Client: The target is a phosphoesterase from Bacillales. What is its binding site like?

Target sequence: MKLLVVSDSHGLENELQIISERHPEAEMLIHCGDSELEMTHLAMTGYQGVAGNCDWPGAGYPNDRIIDLEDGAMKVFVTHGHLYNVKMTEMNLIYKAEEVGANLVCFGHTHYAGSEQTNGMIVLNPGSIRMPRGRKEPTYALLDWDRSKRQLSLEFYTPKGEKVSALGAVYQL

Starting minibinder, 63 residues: SLYEIIVDGMNNPQKEELMDMVDDRLDYLRQELEATSDGKRKDDLTREIIFLKKVHRYARDRL

The two are predicted to dock like this:
Amino acid sequence: MKLLVVSDSHGLENELQIISERHPEAEMLIHCGDSELEMTHLAMTGYQGVAGNCDWPGAGYPNDRIIDLEDGAMKVFVTHGHLYNVKMTEMNLIYKAEEVGANLVCFGHTHYAGSEQTNGMIVLNPGSIRMPRGRKEPTYALLDWDRSKRQLSLEFYTPKGEKVSALGAVYQL
Amino acid sequence: SLYEIIVDGMNNPQKEELMDMVDDRLDYLRQELEATSDGKRKDDLTREIIFLKKVHRYARDRL
């Protein structure tokens, strides 16, 4: 099962559509907030979005999403992170994710692309497709969940579709 | 407007610093908006959020 994870697009429209069309094998499209577009906007079609701190309060997004995949084999917690102070620490985010029983946490806000495994959970920030921090490359992530192996593989790409190999990872759950 | 004049005088590192400060303020305001039930305070918070989003967008579009 493949998941596409994008964040912090900050008003980009065409790039969201180009990215989703590049990966037709993705069964789930996630946006971790700060699209600066209403939830019903055409560019957000197919994306399951959450509200970021830069999103308009009336844009229609929930603050968080809990997504059950493959009949509960994988639970995904999606948030922007601003309500959990992720610029200061990931502790509040991790605590919330444990409370909801998440296997995968997708968040944004910091614009720092990366992933790690903490307390058995995989914690992913896809970075920003517009305004990256830490690295020069704008990024998004493509995830491959292998249920039989209980293995999550992550690859990062630029909005132009170029792989950012240094950010790739494979996790065992 | 005054904020446009100020931003137009900034170099890109200064614009990025301004955007970071605004982003931090928006975090606080969004957290306060979630926590308050007072309608007048909600209106005041929302007006400040809208203003700061304009400042952030103006700087963003000029990087």

Consultant: The site is nearly all loops. The target's stretch from G52 to P57 mixes polar groups with nonpolar surfaces, while H82, H109 and charged residues such as E36, K87 and R130 also line the site. The binder meets it with its second and third helices. Every statement about binding here comes from a prediction, with structures and outcomes alike computed rather than measured.

Client: What does R30→W do in the binder's second helix?

Consultant: It ranks better than the start and is carried forward. Arginine hydrogen-bonds to the target backbone at G52, N53 and D55. Tryptophan keeps only the N53 bond but still lies against target N53, P57 and H82, and binder D27 gains contact with H82. A broad ring seems to suit this patch better than a flexible, charged chain.

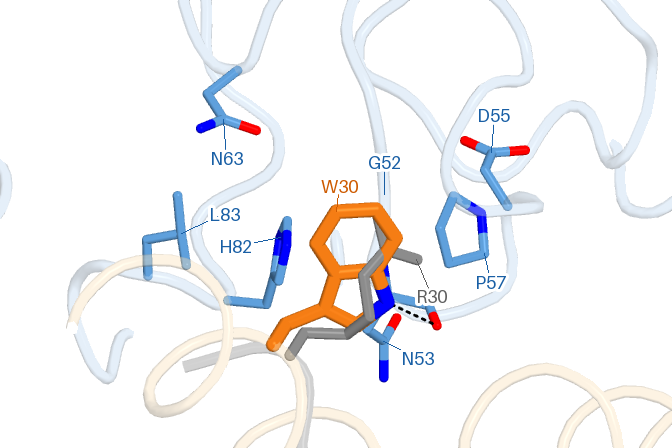
R30→W near target N53, P57 and H82, with the old side chain gray, the new one orange and target residues blue. Dashes in these pictures mark polar contacts in a single prediction; the text follows the consensus of the predictions, so the two can differ.

Client: And K53→I, in the third helix?

Consultant: Predicted binding is stronger, so this swap joins W30 in the best design so far. Isoleucine gives up lysine's salt bridge to target E36 and its contact with D55, but stays against C54 and W56. Binder I50 also reaches target P57. A compact hydrophobic group probably matches the cysteine and tryptophan well enough to outweigh the lost charge pair.

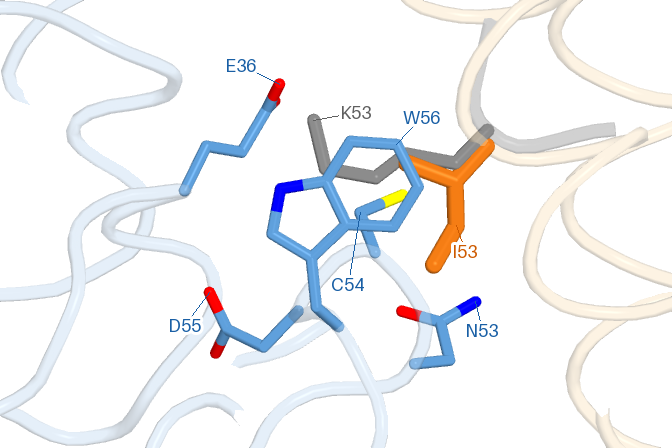
K53→I beside target E36, C54, D55 and W56.

Client: How about K54→D + R60→I?

Consultant: The pair is predicted to be neutral and is not kept. Aspartate loses lysine's contact with target W56, and binder I50 leaves W56 and P57. Isoleucine at 60 drops the salt bridge to target E36 and the bond to H10's backbone, but removes a positive charge near R130 and bonds to that residue through its own backbone. Gains and losses may cancel.

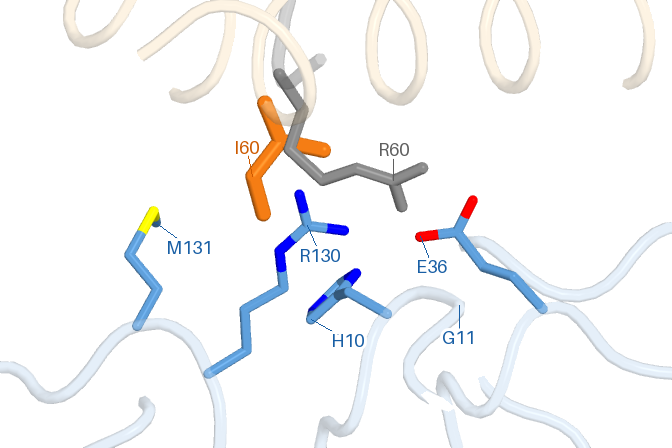
R60→I among target H10, E36, R130 and M131.

Client: What happens with L26→K, in the second helix?

Consultant: That design ranks worse, so leucine stays. Lysine still touches target N53, but binder D23 loses its backbone hydrogen bond to N53, and binder I50 loses target W56. A charged group here may unsettle how the helices sit on the loop.

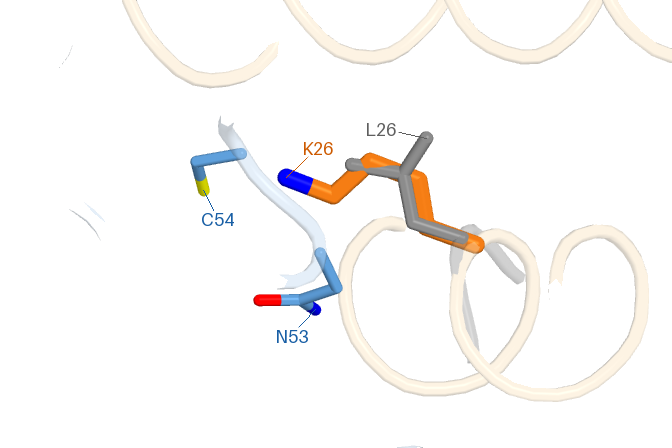
L26→K next to target N53 and C54.

Client: What about W30→H?

Consultant: Predicted binding is essentially unchanged, and W30 remains. Histidine no longer reaches target P57, yet preserves the bond to N53's backbone and the contacts with N53 and H82. A smaller aromatic ring that can hydrogen-bond apparently does much the same job.

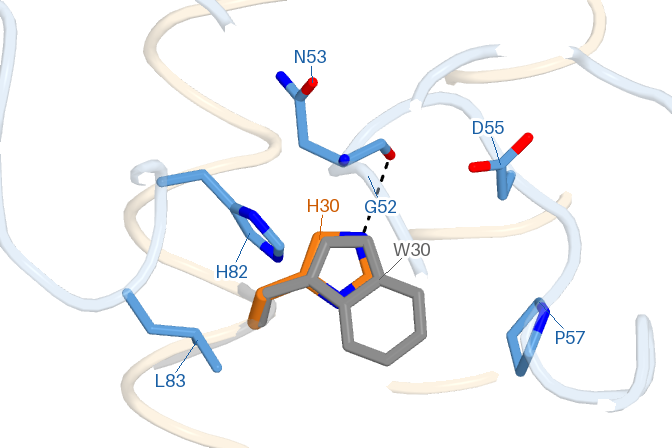
W30→H with target N53, P57 and H82.

Client: How does L26→H + K54→Q fare?

Consultant: It is strongly disfavored by the calculation, and both swaps are dropped. Histidine meets target N53 as leucine does, but glutamine only grazes W56, where lysine rests against it. Binder D23 also loses its backbone bond to target N53 and its salt bridge to K87. A polar ring at 26 may displace the helix, though the two effects cannot be separated.

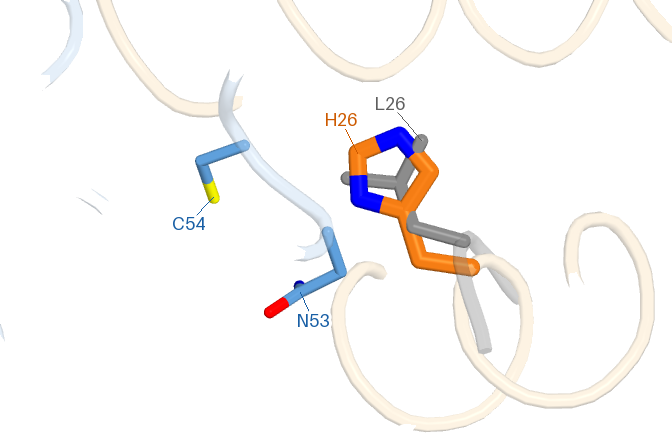
L26→H beside target N53 and C54.

Client: And L26→I?

Consultant: Predicted binding is reduced, so L26 is retained. Isoleucine also contacts target N53, but binder D23 loses its backbone bond there and binder I50 parts from target P57. Since isoleucine is similarly hydrophobic but branches closer to the backbone, shape appears to matter at this position.

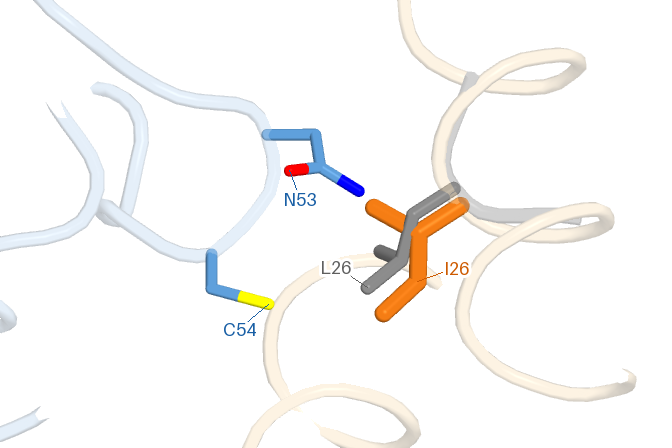
L26→I alongside target N53 and C54.

Client: What does R60→K do?

Consultant: It ranks about level with the best design so far and is not adopted. Lysine loses the bond to target H10's backbone while keeping the E36 salt bridge and the contacts with H10, M131 and the like-charged R130. That hydrogen bond seems to contribute little.

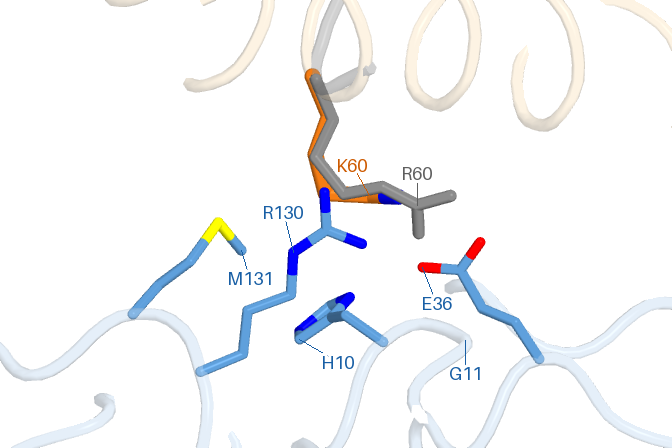
R60→K among target H10, E36, R130 and M131.

Client: Suppose a charge on the second helix is reversed, with E34→K?

Consultant: The swap is predicted to be neutral, and E34 stays. Glutamate's hydrogen bond to target N63 disappears, while lysine still lies along L83. The position appears to accept either charge.

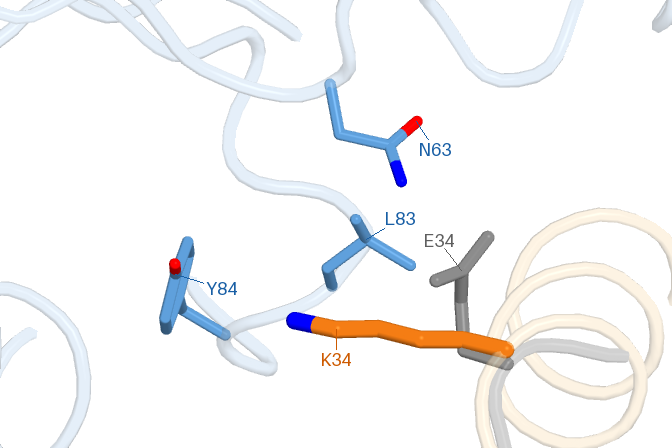
E34→K near target N63, L83 and Y84.

Client: How about L26→A + K54→R?

Consultant: Together they are predicted to be deleterious, and neither is kept. Alanine hardly reaches target N53, and arginine only brushes W56, so both contacts thin out. Losing leucine's bulk is a plausible cause, given the other swaps at 26, but this design does not isolate it.

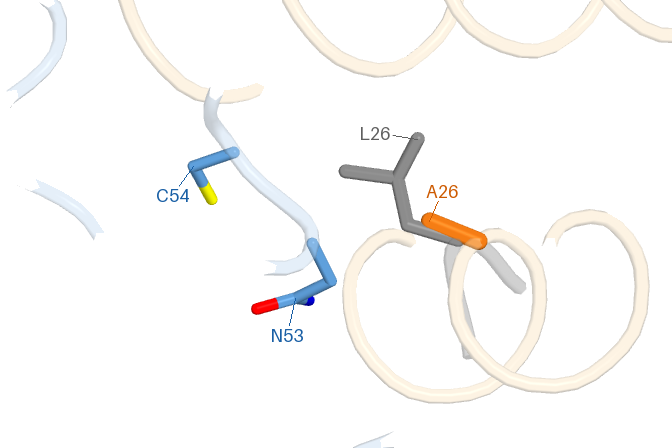
L26→A next to target N53 and C54.

Client: What comes of M19→F + W30→V, both in the second helix?

Consultant: The design ranks far worse and is set aside. Phenylalanine makes fuller contact with target M131 than methionine does. Valine, however, keeps only target H82, losing P57 and N53, hydrogen bond included. Binder L26 also comes away from target N53, and binder D27 no longer nestles against H82 and H109. The missing ring is the likelier cause, although F19 may contribute.

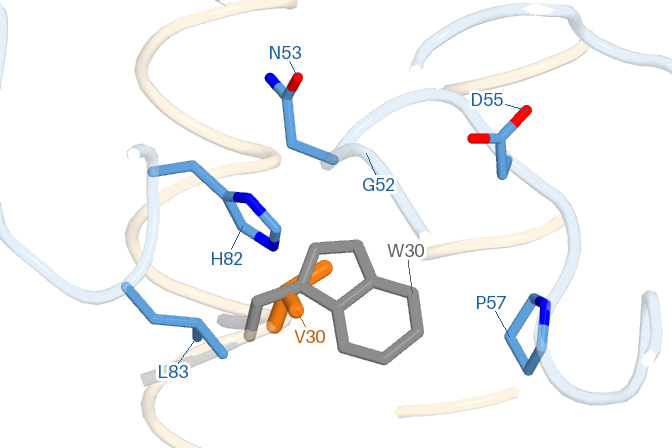
W30→V with target N53, P57 and H82.

Client: And E34→S?

Consultant: Predicted binding stays about the same, so the best design so far stands. Serine loses the bond to target N63 and scarcely meets L83. Along with the lysine result, this suggests that little depends on binder position 34.

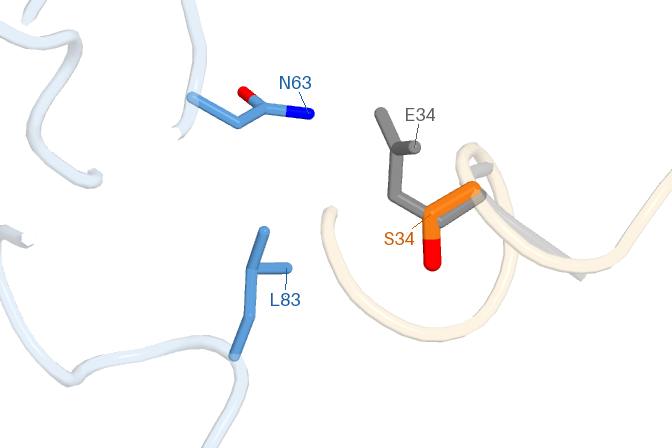
E34→S near target N63 and L83.

Client: What about D23→S + I50→K, one on each contacting helix?

Consultant: This pair is favored by the calculation and is carried forward with W30 and I53. Binder D23 forms a salt bridge with target K87, but also sits near the target's negatively charged D34. Serine removes that like-charge pairing, keeps the bonds to N53 and hydrogen-bonds to K87. Lysine at 50 covers target W56 and P57 as isoleucine does, and binder M19 settles against target M131. Relief of repulsion is a reasonable explanation, but neither swap can be credited alone.

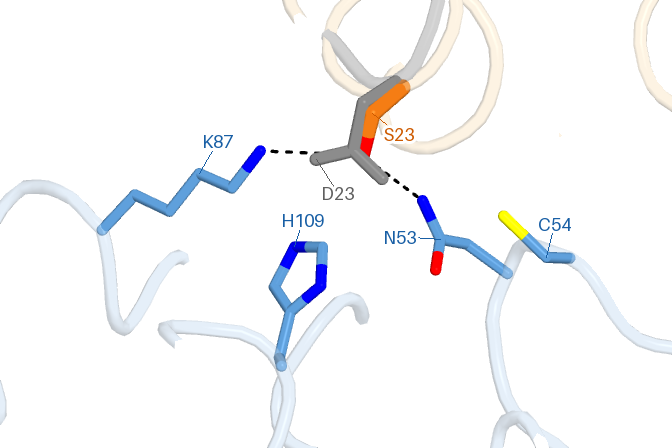
D23→S among target N53, C54, K87 and H109.

Client: What does T46→L do in the third helix?

Consultant: It is predicted to be neutral, and T46 is kept. Both side chains touch target P57, and the larger leucine finds no new partner.

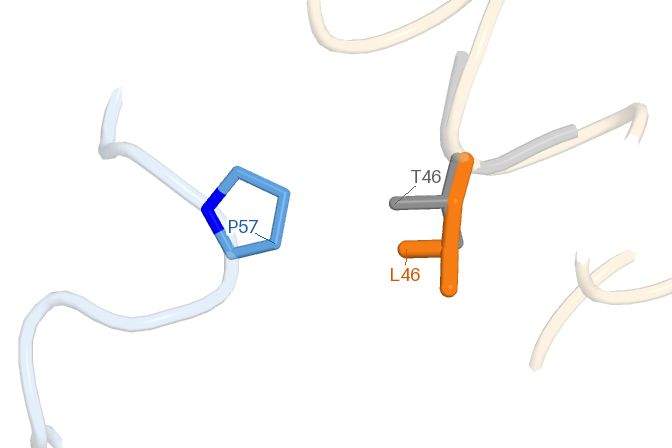
T46→L beside target P57.

Client: How does S23→F + D27→L fare?

Consultant: Predicted binding is much weaker, and the pair is discarded. In the best design so far, S23 hydrogen-bonds to target N53 and K87, and D27 to target N53 and H109. The altered binder cannot be placed reliably, so its contacts are unknown. Neither new side chain can form such bonds, which suggests that this polar patch tolerates the combined hydrophobic bulk poorly.

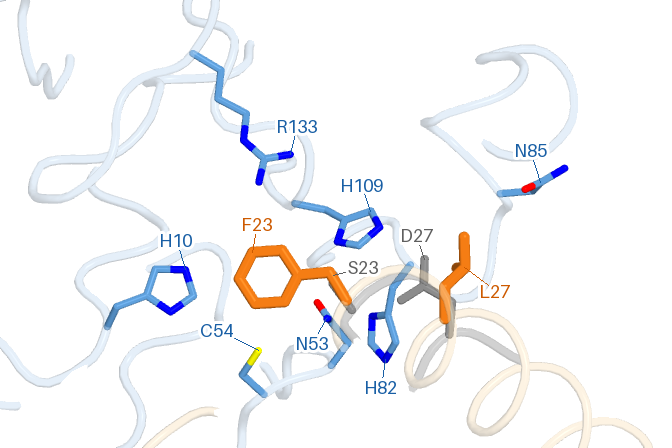
S23→F + D27→L with target N53, H82, N85 and H109.

Client: And Q31→M + H56→L?

Consultant: That design ranks worse, so neither swap is kept. Methionine stays against target L83 but loses glutamine's hydrogen bonds to N85 and the H82 backbone. Leucine touches target C54 as histidine does. Elsewhere, binder R57 gains a bond to C54's backbone, while binder D27 loses target H82. The lost glutamine bonds may explain the result, though the swap at 56 could share responsibility.

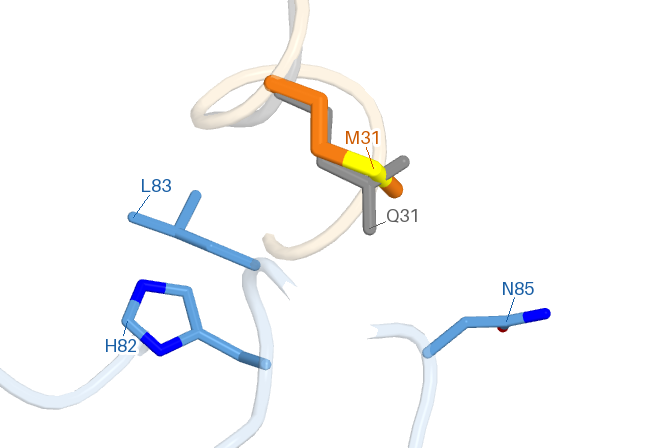
Q31→M near target H82, L83 and N85.

Client: Which design is best overall?

Consultant: The one carrying R30→W + K53→I + D23→S + I50→K. It ranks far better than the start, and its interface is predicted with confidence.

Final sequence: SLYEIIVDGMNNPQKEELMDMVSDRLDYLWQELEATSDGKRKDDLTREIKFLIKVHRYARDRL

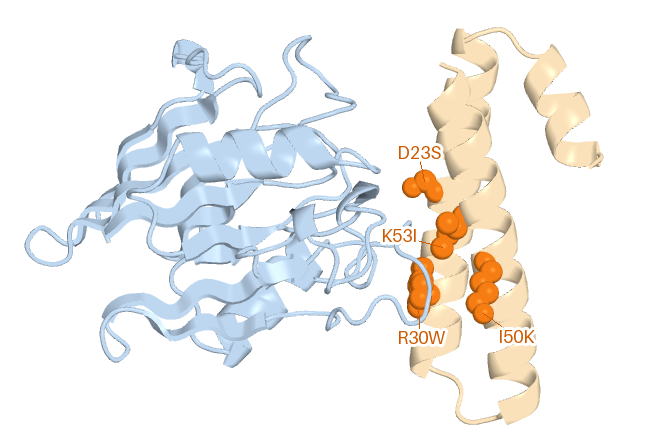
The whole final complex, with the target pale blue, the binder pale orange and side chains that differ from the start as orange spheres.

Client: So what does this target want from a binder?

Consultant: The predictions favor a second helix fitted closely around target N53 and H82. At binder position 30, that means an aromatic ring able to hydrogen-bond, with tryptophan and histidine ranking alike. At 26 it means leucine, which even isoleucine does not match. Around them, the favored design has polar side chains: a small, neutral serine at 23, near target D34 and K87, plus aspartate at 27 and glutamine at 31. The evidence for those three comes only from paired swaps.

On the third helix, the predictions favor hydrophobic isoleucine at 53 against target C54 and W56, with lysine accommodated at 50 across W56 and P57. Binder positions 34, 46 and 60 appear tolerant of the swaps tried, so a modelled hydrogen bond or salt bridge is not always an important one. The calculation argues against replacing L26, and against combinations that shrink position 30 to valine or put hydrophobic groups in place of the hydrogen-bonding side chains at 23, 27 and 31.